# Fitting a minibinder to an anti-anti-sigma factor

A tryptophan sits in a loop of the Glycomyces anti-anti-sigma factor, just past a helix bearing valine and leucine side chains. That greasy patch, together with some acidic loops and arginines, formed the target site for a 92-residue minibinder.

Target sequence: MTAEPAVDTWPLRIEECECHAGGIAIFGEIDLNGHAQWEHALRLSIGITRETHVHLAGLRFIDVRGVAMLVNIADELSGGKRVVVHDAPPGLHRVMEVLWSDSGAAIEIEGRQ

Starting binder: GKIFRALKELLIETVDYAERKAGEFSKEEREEQLQENFYIAIDAFFEKHNPKKSKKDDDDVRELYKLFYEAGWDPKKIEEAIEIFEERIEKQ

The two are predicted to dock like this:
Amino acid sequence: MTAEPAVDTWPLRIEECECHAGGIAIFGEIDLNGHAQWEHALRLSIGITRETHVHLAGLRFIDVRGVAMLVNIADELSGGKRVVVHDAPPGLHRVMEVLWSDSGAAIEIEGRQ
Amino acid sequence: GKIFRALKELLIETVDYAERKAGEFSKEEREEQLQENFYIAIDAFFEKHNPKKSKKDDDDVRELYKLFYEAGWDPKKIEEAIEIFEERIEKQ
């Protein structure tokens, strides 16, 4: 009796979301092999609109370096622009709370805990 | 205290992840992942909290050093990380 999950063999997938102009949706894991792709996607999408929407429902794991990349890029924003993070995994919530809870108002984290 | 325990818990998650990836990442890649994450976390932690270590924190700090060792770091890198961490604590 073996359930064989349909596993996406791609380590990290980043897509444009349909719900918000310039928003992105992330699937998989952000780790050593995914940091460059993550940073690139963030730099292409963040700051184009007043609110950049980042959907993490498909994200299974993000490491501290990955969260740091998000924080650092969001800190470059000005003019009231911000990042809205949807359905962040518990690990992202925990890292933000302990290390970057006071990193300004540029990042709003909503959903999944 | 509580803030050192919170840092320990973050680092445990990074260690658990690296162990799960043992079939996909080489030993060197897992060590790179851990080292980068530990240094970033420690630096951000001290920048945010600027903690002063007391005897009450000794057990939590000892557990942090144990995590470095259990993560399989090169002994030289462990020594460097401990030195940096101790230096940051002494700067008050």
């Amino acid at each position: 009796m073996t359930a064989e999950p349909a596993v996406d063999t791609w380590p990290l997938r980043i897509e444009e979301c349909e719900c918000h102009a310039g928003g992105i949706a992330i699937f998989g894991e952000i780790d050593l092999n995914g940091h460059a792709q993550w940073e690139h996607a963030l730099r292409l999408s963040i700051g184009i609109t007043r609110e950049t929407h980042v959907h993490l429902a498909g994200l299974r794991f993000i490491d501290v370096r990955g969260v740091a990349m998000l924080v650092n890029i969001a800190d470059e924003l000005s003019g009231g622009k911000r990042v809205v993070v949807h359905d962040a995994p518990p690990g992202l919530h925990r890292v933000m709370e302990v290390l970057w809870s006071d990193s300004g108002a540029a990042i709003e984290i909503e959903g999944r805990q | 205290g509580k803030i050192f325990r919170a840092l320990k818990e973050l680092l445990i998650e990074t260690v658990d992840y690296a162990e799960r990836k043992a079939g996909e990442f080489s030993k060197e890649e897992r060590e790179e992942q851990l080292q980068e994450n530990f240094y970033i976390a420690i630096d951000a932690f001290f920048e945010k909290h600027n903690p002063k270590k007391s005897k009450k924190d000794d057990d939590d700090v000892r557990e942090l050093y144990k995590l470095f060792y259990e993560a399989g770091w090169d002994p030289k890198k462990i020594e460097e990380a401990i030195e940096i961490f101790e230096e940051r604590i002494e700067k008050q």

All structures and binding outcomes here were computed, and none was measured. In each round, a script made one or more swaps in the reference, meaning the best binder so far.

## Along the binder's helices and connecting loop

Round 1 tried Y17A+F25W. Y17 had hydrogen-bonded to target D31 and touched F61, while F25 lay against target D31 and N33. The resulting complex was predicted to be tighter, and this design became the reference. A17 still touched target F61, and W25 covered target D31 and L32. The larger ring may have suited the leucine, though neither swap was tested alone.

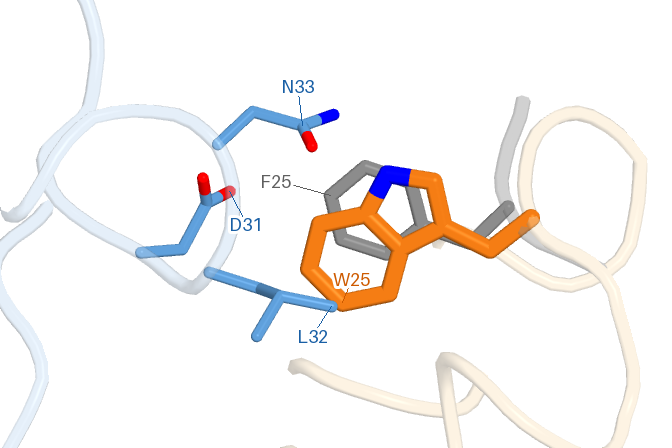
F25W beside target D31, L32 and N33, with the old side chain gray, the new one orange and target residues blue. The close-ups each come from a single predicted structure, whose polar contacts are dashed; a bond that most other predictions lack is treated as absent in the text.

Round 2 tried E29M+A41V+F45I+K48V. Binder E29, A41 and F45 had met target L32, V64 and, faintly, L99, while K48 hydrogen-bonded to target S101 and the E97 and V98 backbone. Applied to the reference, the set strongly disfavored predicted binding. No reliable pose emerged, perhaps partly because valine could not replace the lysine's hydrogen bonds.

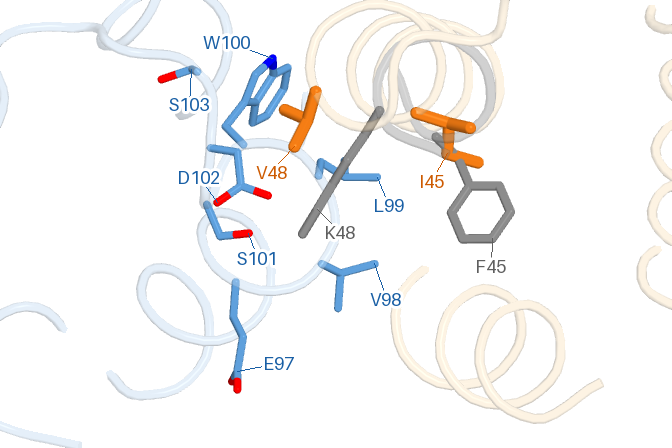
K48V and F45I overlaid on the earlier pose, near target E97, V98, L99 and S101.

Round 3 tried T14N+R20S+E32K+E36K. E32 had rested on target L32, while T14, R20 and E36 grazed target V64, F61 and R65, respectively. Carrying these swaps, the binder was expected to bind far worse. Its placement became uncertain, and repulsion between the new lysines and target R65 was a plausible cause.

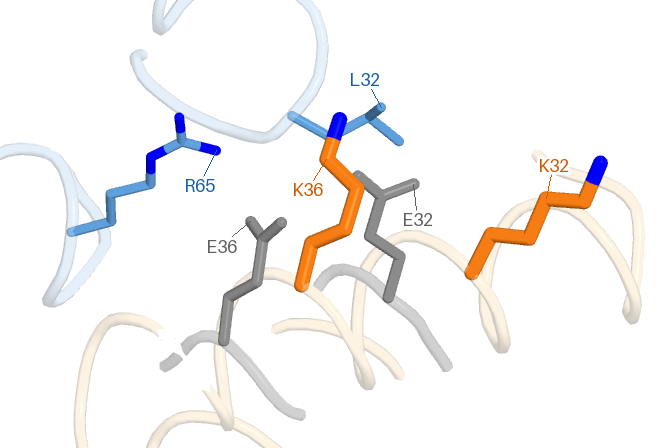
E36K and E32K with target L32 and R65.

Round 4 tried E9D+E13T+A41E+F45A. E9 and E13 had formed salt bridges with target R94, A41 touched target V64, and F45 brushed target L99. The modelled complex was far looser, with no settled arrangement. Shorter side chains may have missed the arginine, and a charge beside valine could have been costly.

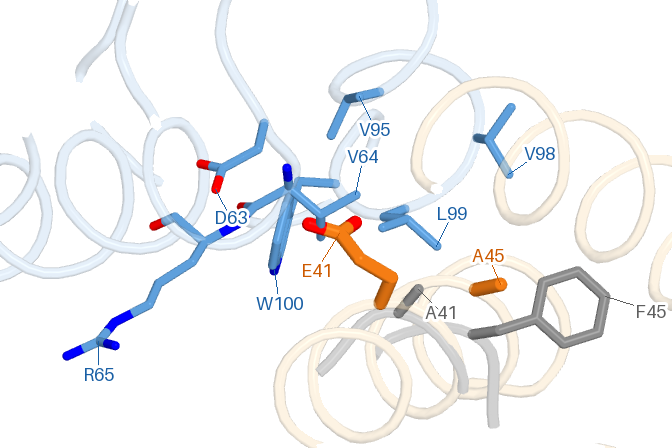
A41E and F45A overlaid on the earlier pose, near target V64 and L99.

Round 5 tried E13D+T14P+E29Y+E32K. E13 had paired with target R94, T14 grazed target V64, and binder E29 and E32 leaned on target L32. Together, the swaps heavily disfavored computed binding and left the pose unresolved. Proline, which lacks a backbone hydrogen-bond donor, may have disrupted the binder's first helix.

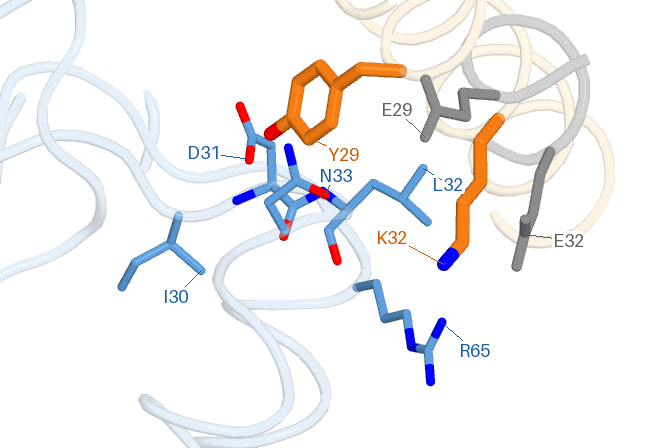
E29Y and E32K overlaid on the earlier pose, near target L32, N33 and R65.

## Opposite target R65

Round 6 tried E36Q in the binder's second helix, where the glutamate had only skimmed target R65. With glutamine, the binder was predicted to bind better, and it became the reference. Q36 lay against target R65 and hydrogen-bonded to it, while binder H49 regained a hydrogen bond to the target V98 backbone. An acid looks like arginine's natural partner, but a neutral amide sheds water more easily and may have settled closer.

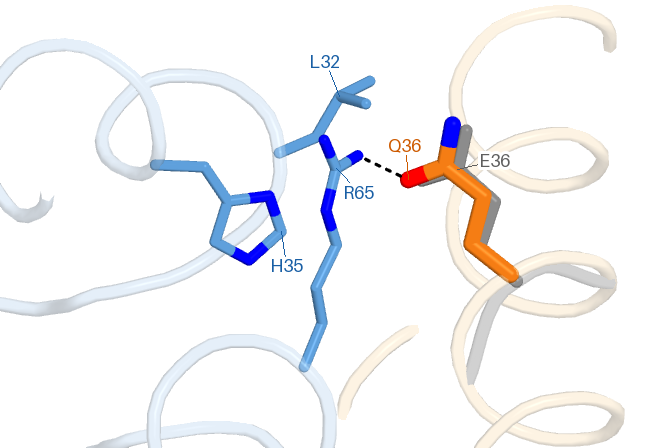
E36Q with target L32, H35 and R65.

Round 7 tried W25K+Q36N, changing the ring over target D31 and L32 and the amide bonded to target R65. The complex was computed to be much looser, and no dependable pose was found. Lysine probably lacked the ring's broad surface, and asparagine may have been too short.

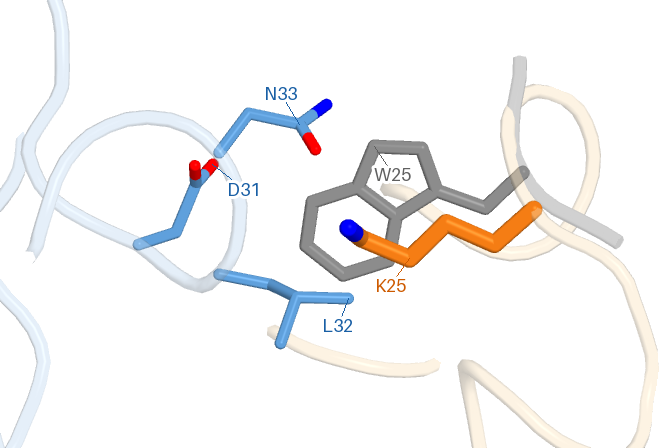
W25K overlaid on the earlier pose, near target D31, L32 and N33.

## The patch around target V98

Round 8 tried A6K, where alanine had touched target V98. Applied to the reference, the swap was about neutral for predicted binding and was not kept. K6 held that contact and added a salt bridge to target E97. Exposed charge pairs often gain little over contact with water, which may have been the case here.

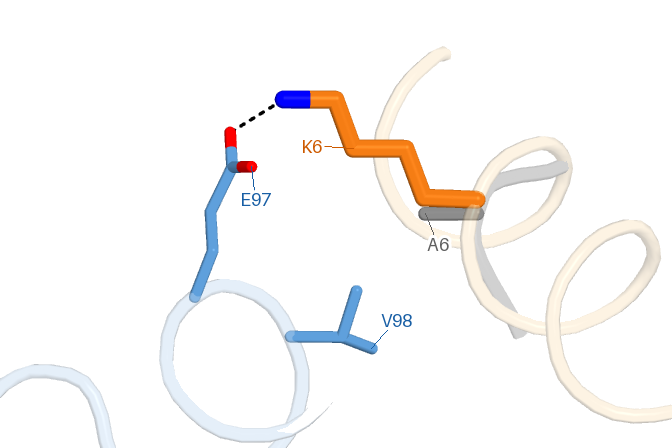
A6K with target E97 and V98.

Round 9 tried L10K. This first-helix leucine had nestled among target V64, V95, V98 and L99. Carrying lysine, the binder was expected to bind far worse and could not be placed reliably. The likely reason was the cost of burying a charge among nonpolar side chains.

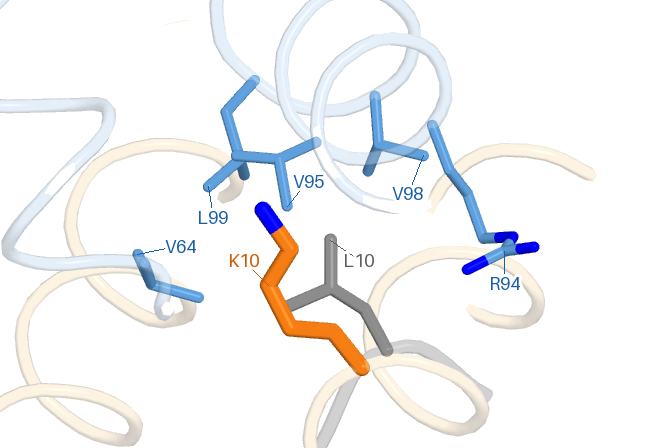
L10K overlaid on the earlier pose, near target V64, V95, V98 and L99.

Round 10 tried L10R+I40V, changing the same leucine and an isoleucine that had pressed against target V64, R65 and W100. The predicted complex was far looser, its geometry uncertain. A charge at binder position 10 could again explain this, though the smaller valine may have contributed.

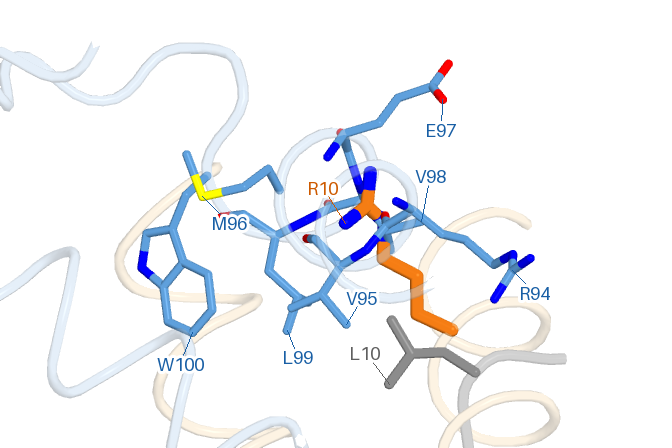
L10R overlaid on the earlier pose, near target V95, V98 and L99.

## From the target's acidic loops to W100

Round 11 tried T14Y+K21N+Q33I+I40M. T14 had grazed target V64, K21 formed salt bridges with target E29 and D31, Q33 hydrogen-bonded to target D63 and the L32 backbone, and I40 met target V64, R65 and W100. The combination strongly disfavored modelled binding and gave no trustworthy pose. Losing the lysine's charge and the glutamine's amide may have left polar target groups without partners.

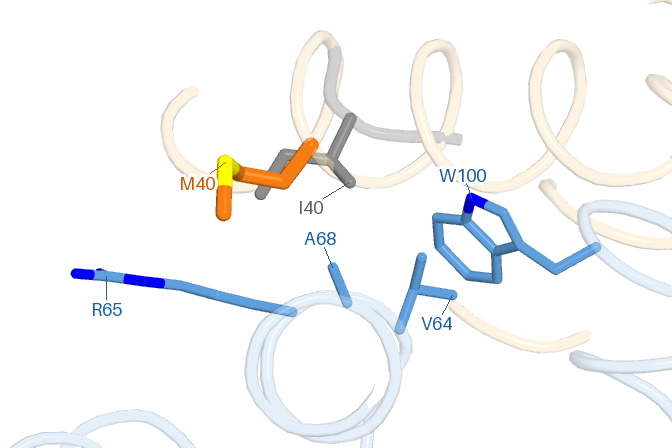
I40M overlaid on the earlier pose, near target V64, R65, A68 and W100.

Round 12 tried E13Q+E29K+E32Q+A44I. E13 had paired with target R94, binder E29 and E32 touched target L32, and A44 sat against target L99 and W100. With these swaps, the binder was predicted to bind much worse. Q13 traded the salt bridge for a hydrogen bond, and K29 added one to target N33. Q32 and I44 kept their neighbors, but I40 lost target V64, and K48 lost target L99 and S101. The bulkier I44 may have nudged the second helix away.

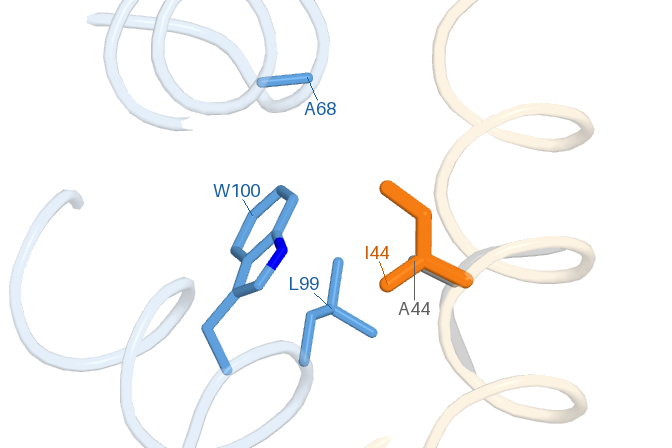
A44I with target A68, L99 and W100.

Round 13 tried H49N+K56L. H49 had hydrogen-bonded to the target V98 backbone, while K56, in the binder's third helix, had no lasting target contact. The computed complex was looser. N49 only brushed target V98, although W25 picked up target N33. The missing hydrogen bond was a plausible cause.

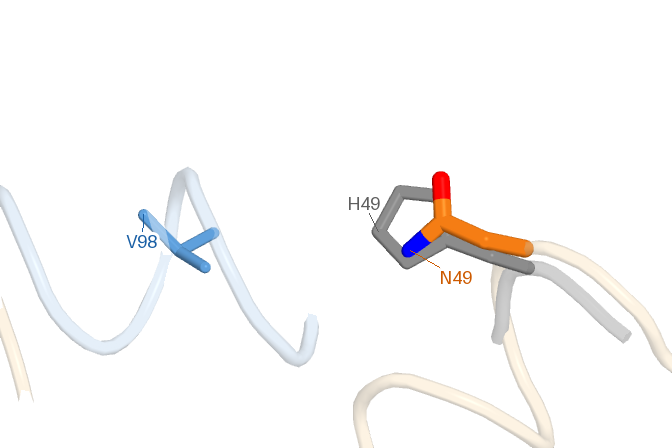
H49N with target V98.

Round 14 tried A17Y+E32Q+A41I+P51L. A17, E32 and A41 had touched target F61, L32 and V64, respectively, while binder loop residue P51 had no regular target partner. Applied to the reference, the set favored predicted binding and was carried forward. Y17 hydrogen-bonded to target E29 and D31 and lay against D31 and F61. Q32 stayed on target L32, and L51 remained unengaged. I41 touched target V64, which binder L10, N37 and I40 no longer packed against. Tyrosine's ring and hydroxyl may have suited this aromatic and acidic corner, but its share of the gain was not isolated.

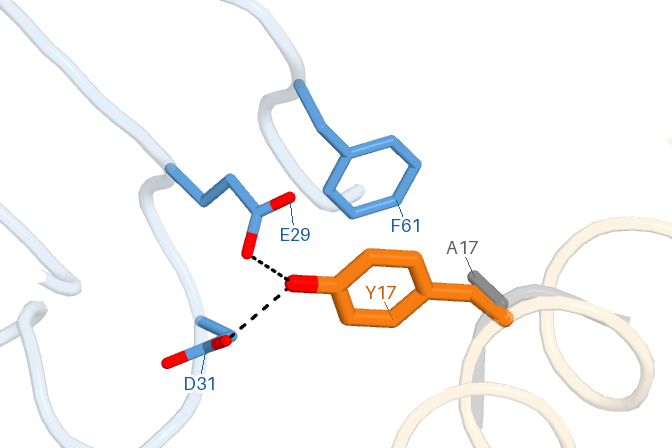
A17Y with target E29, D31 and F61.

## The flanks at target V98 and L32

Round 15 tried A6K+D57S. A6 had rested on target V98, and binder D57 made no persistent target contact. Carrying both swaps, the binder was expected to bind like the reference, which stayed in place. K6 touched target V98 without a salt bridge and S57 found no partner, consistent with a little-changed interface.

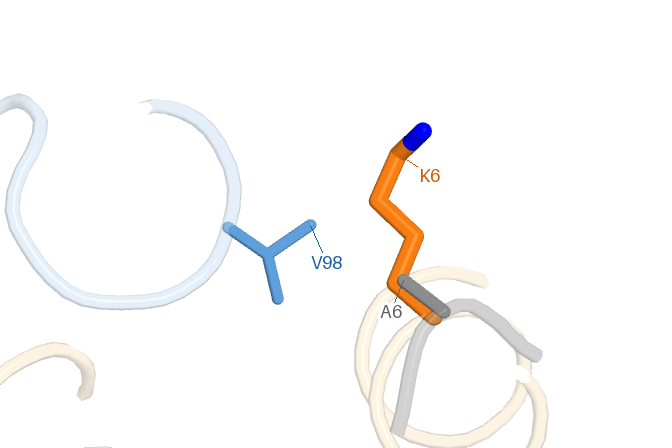
A6K with target V98.

Round 16 tried E29K+Q32V+Q33R+Q36E. Binder E29, Q32 and Q33 had gathered around target L32, with Q33 hydrogen-bonded to its backbone and to target D63, and Q36 to target R65. The modelled complex was far looser and lacked a clear pose. Arginine may have been too large for the glutamine's place, and Q36E undid an earlier predicted gain.

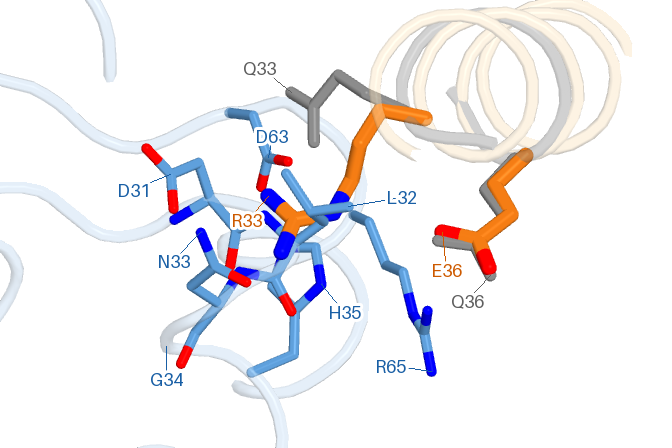
Q33R and Q36E overlaid on the earlier pose, near target L32, D63 and R65.

Round 17 tried Q33M+G72I, changing the glutamine bonded to target L32 and D63 and a binder loop glycine with no stable target contact. The pair disfavored predicted binding. M33 merely skimmed those residues, I72 found no partner, and K21 lost its salt bridge to target E29. Methionine probably could not replace the amide's hydrogen bonds, though losing glycine may also have strained the loop.

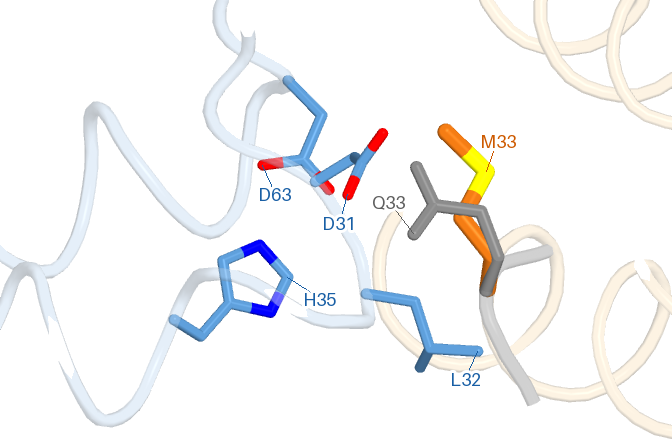
Q33M with target D31, L32, H35 and D63.

## The whole interface

The best design came from round 14 and differed from the start by F25W+E32Q+E36Q+A41I+P51L, with tyrosine back at position 17. It was predicted to bind far better than the starting binder, through a confidently modelled interface.

Final binder: GKIFRALKELLIETVDYAERKAGEWSKEEREQQLQQNFYIIIDAFFEKHNLKKSKKDDDDVRELYKLFYEAGWDPKKIEEAIEIFEERIEKQ

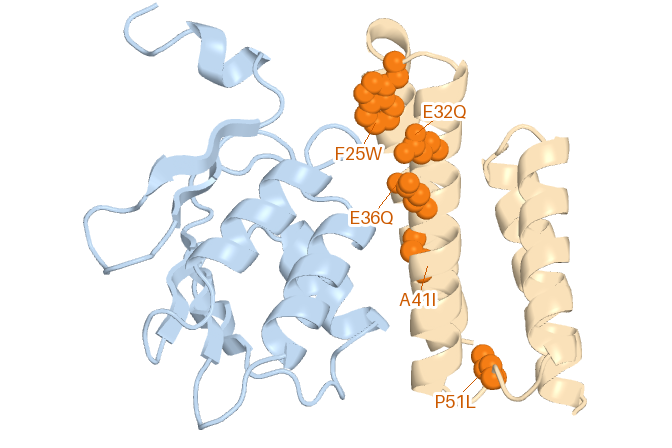
The final complex, with the target pale blue, the binder pale orange and side chains that differ from the start as orange spheres.

For the target's greasy patch, the predictions favored a nonpolar side chain, leucine, at binder position 10 against target V98 and L99. Opposite target R65, they favored glutamine over glutamate at position 36. These were the clearest lessons, since each rested on a single swap.

The other preferences came from combined swaps and modelled contacts. The favored binder set aromatic Y17 and W25 around target D31, and offered complementary charges: E13 for target R94, K21 for target E29 and D31, and K48 for target D102. Its amides Q33 and N37 hydrogen-bonded to target D63 and the target backbone, although N37 was never varied. Binder I40 and I41 lay against target R65 and V64, with a small A44 beside target L99 and W100.

Above all, the predictions argued against a positive charge at binder position 10. More tentatively, they disfavored a charge at 41, bulk at 44, proline in the first helix, lysines near target R65, and giving up the amide at binder position 33.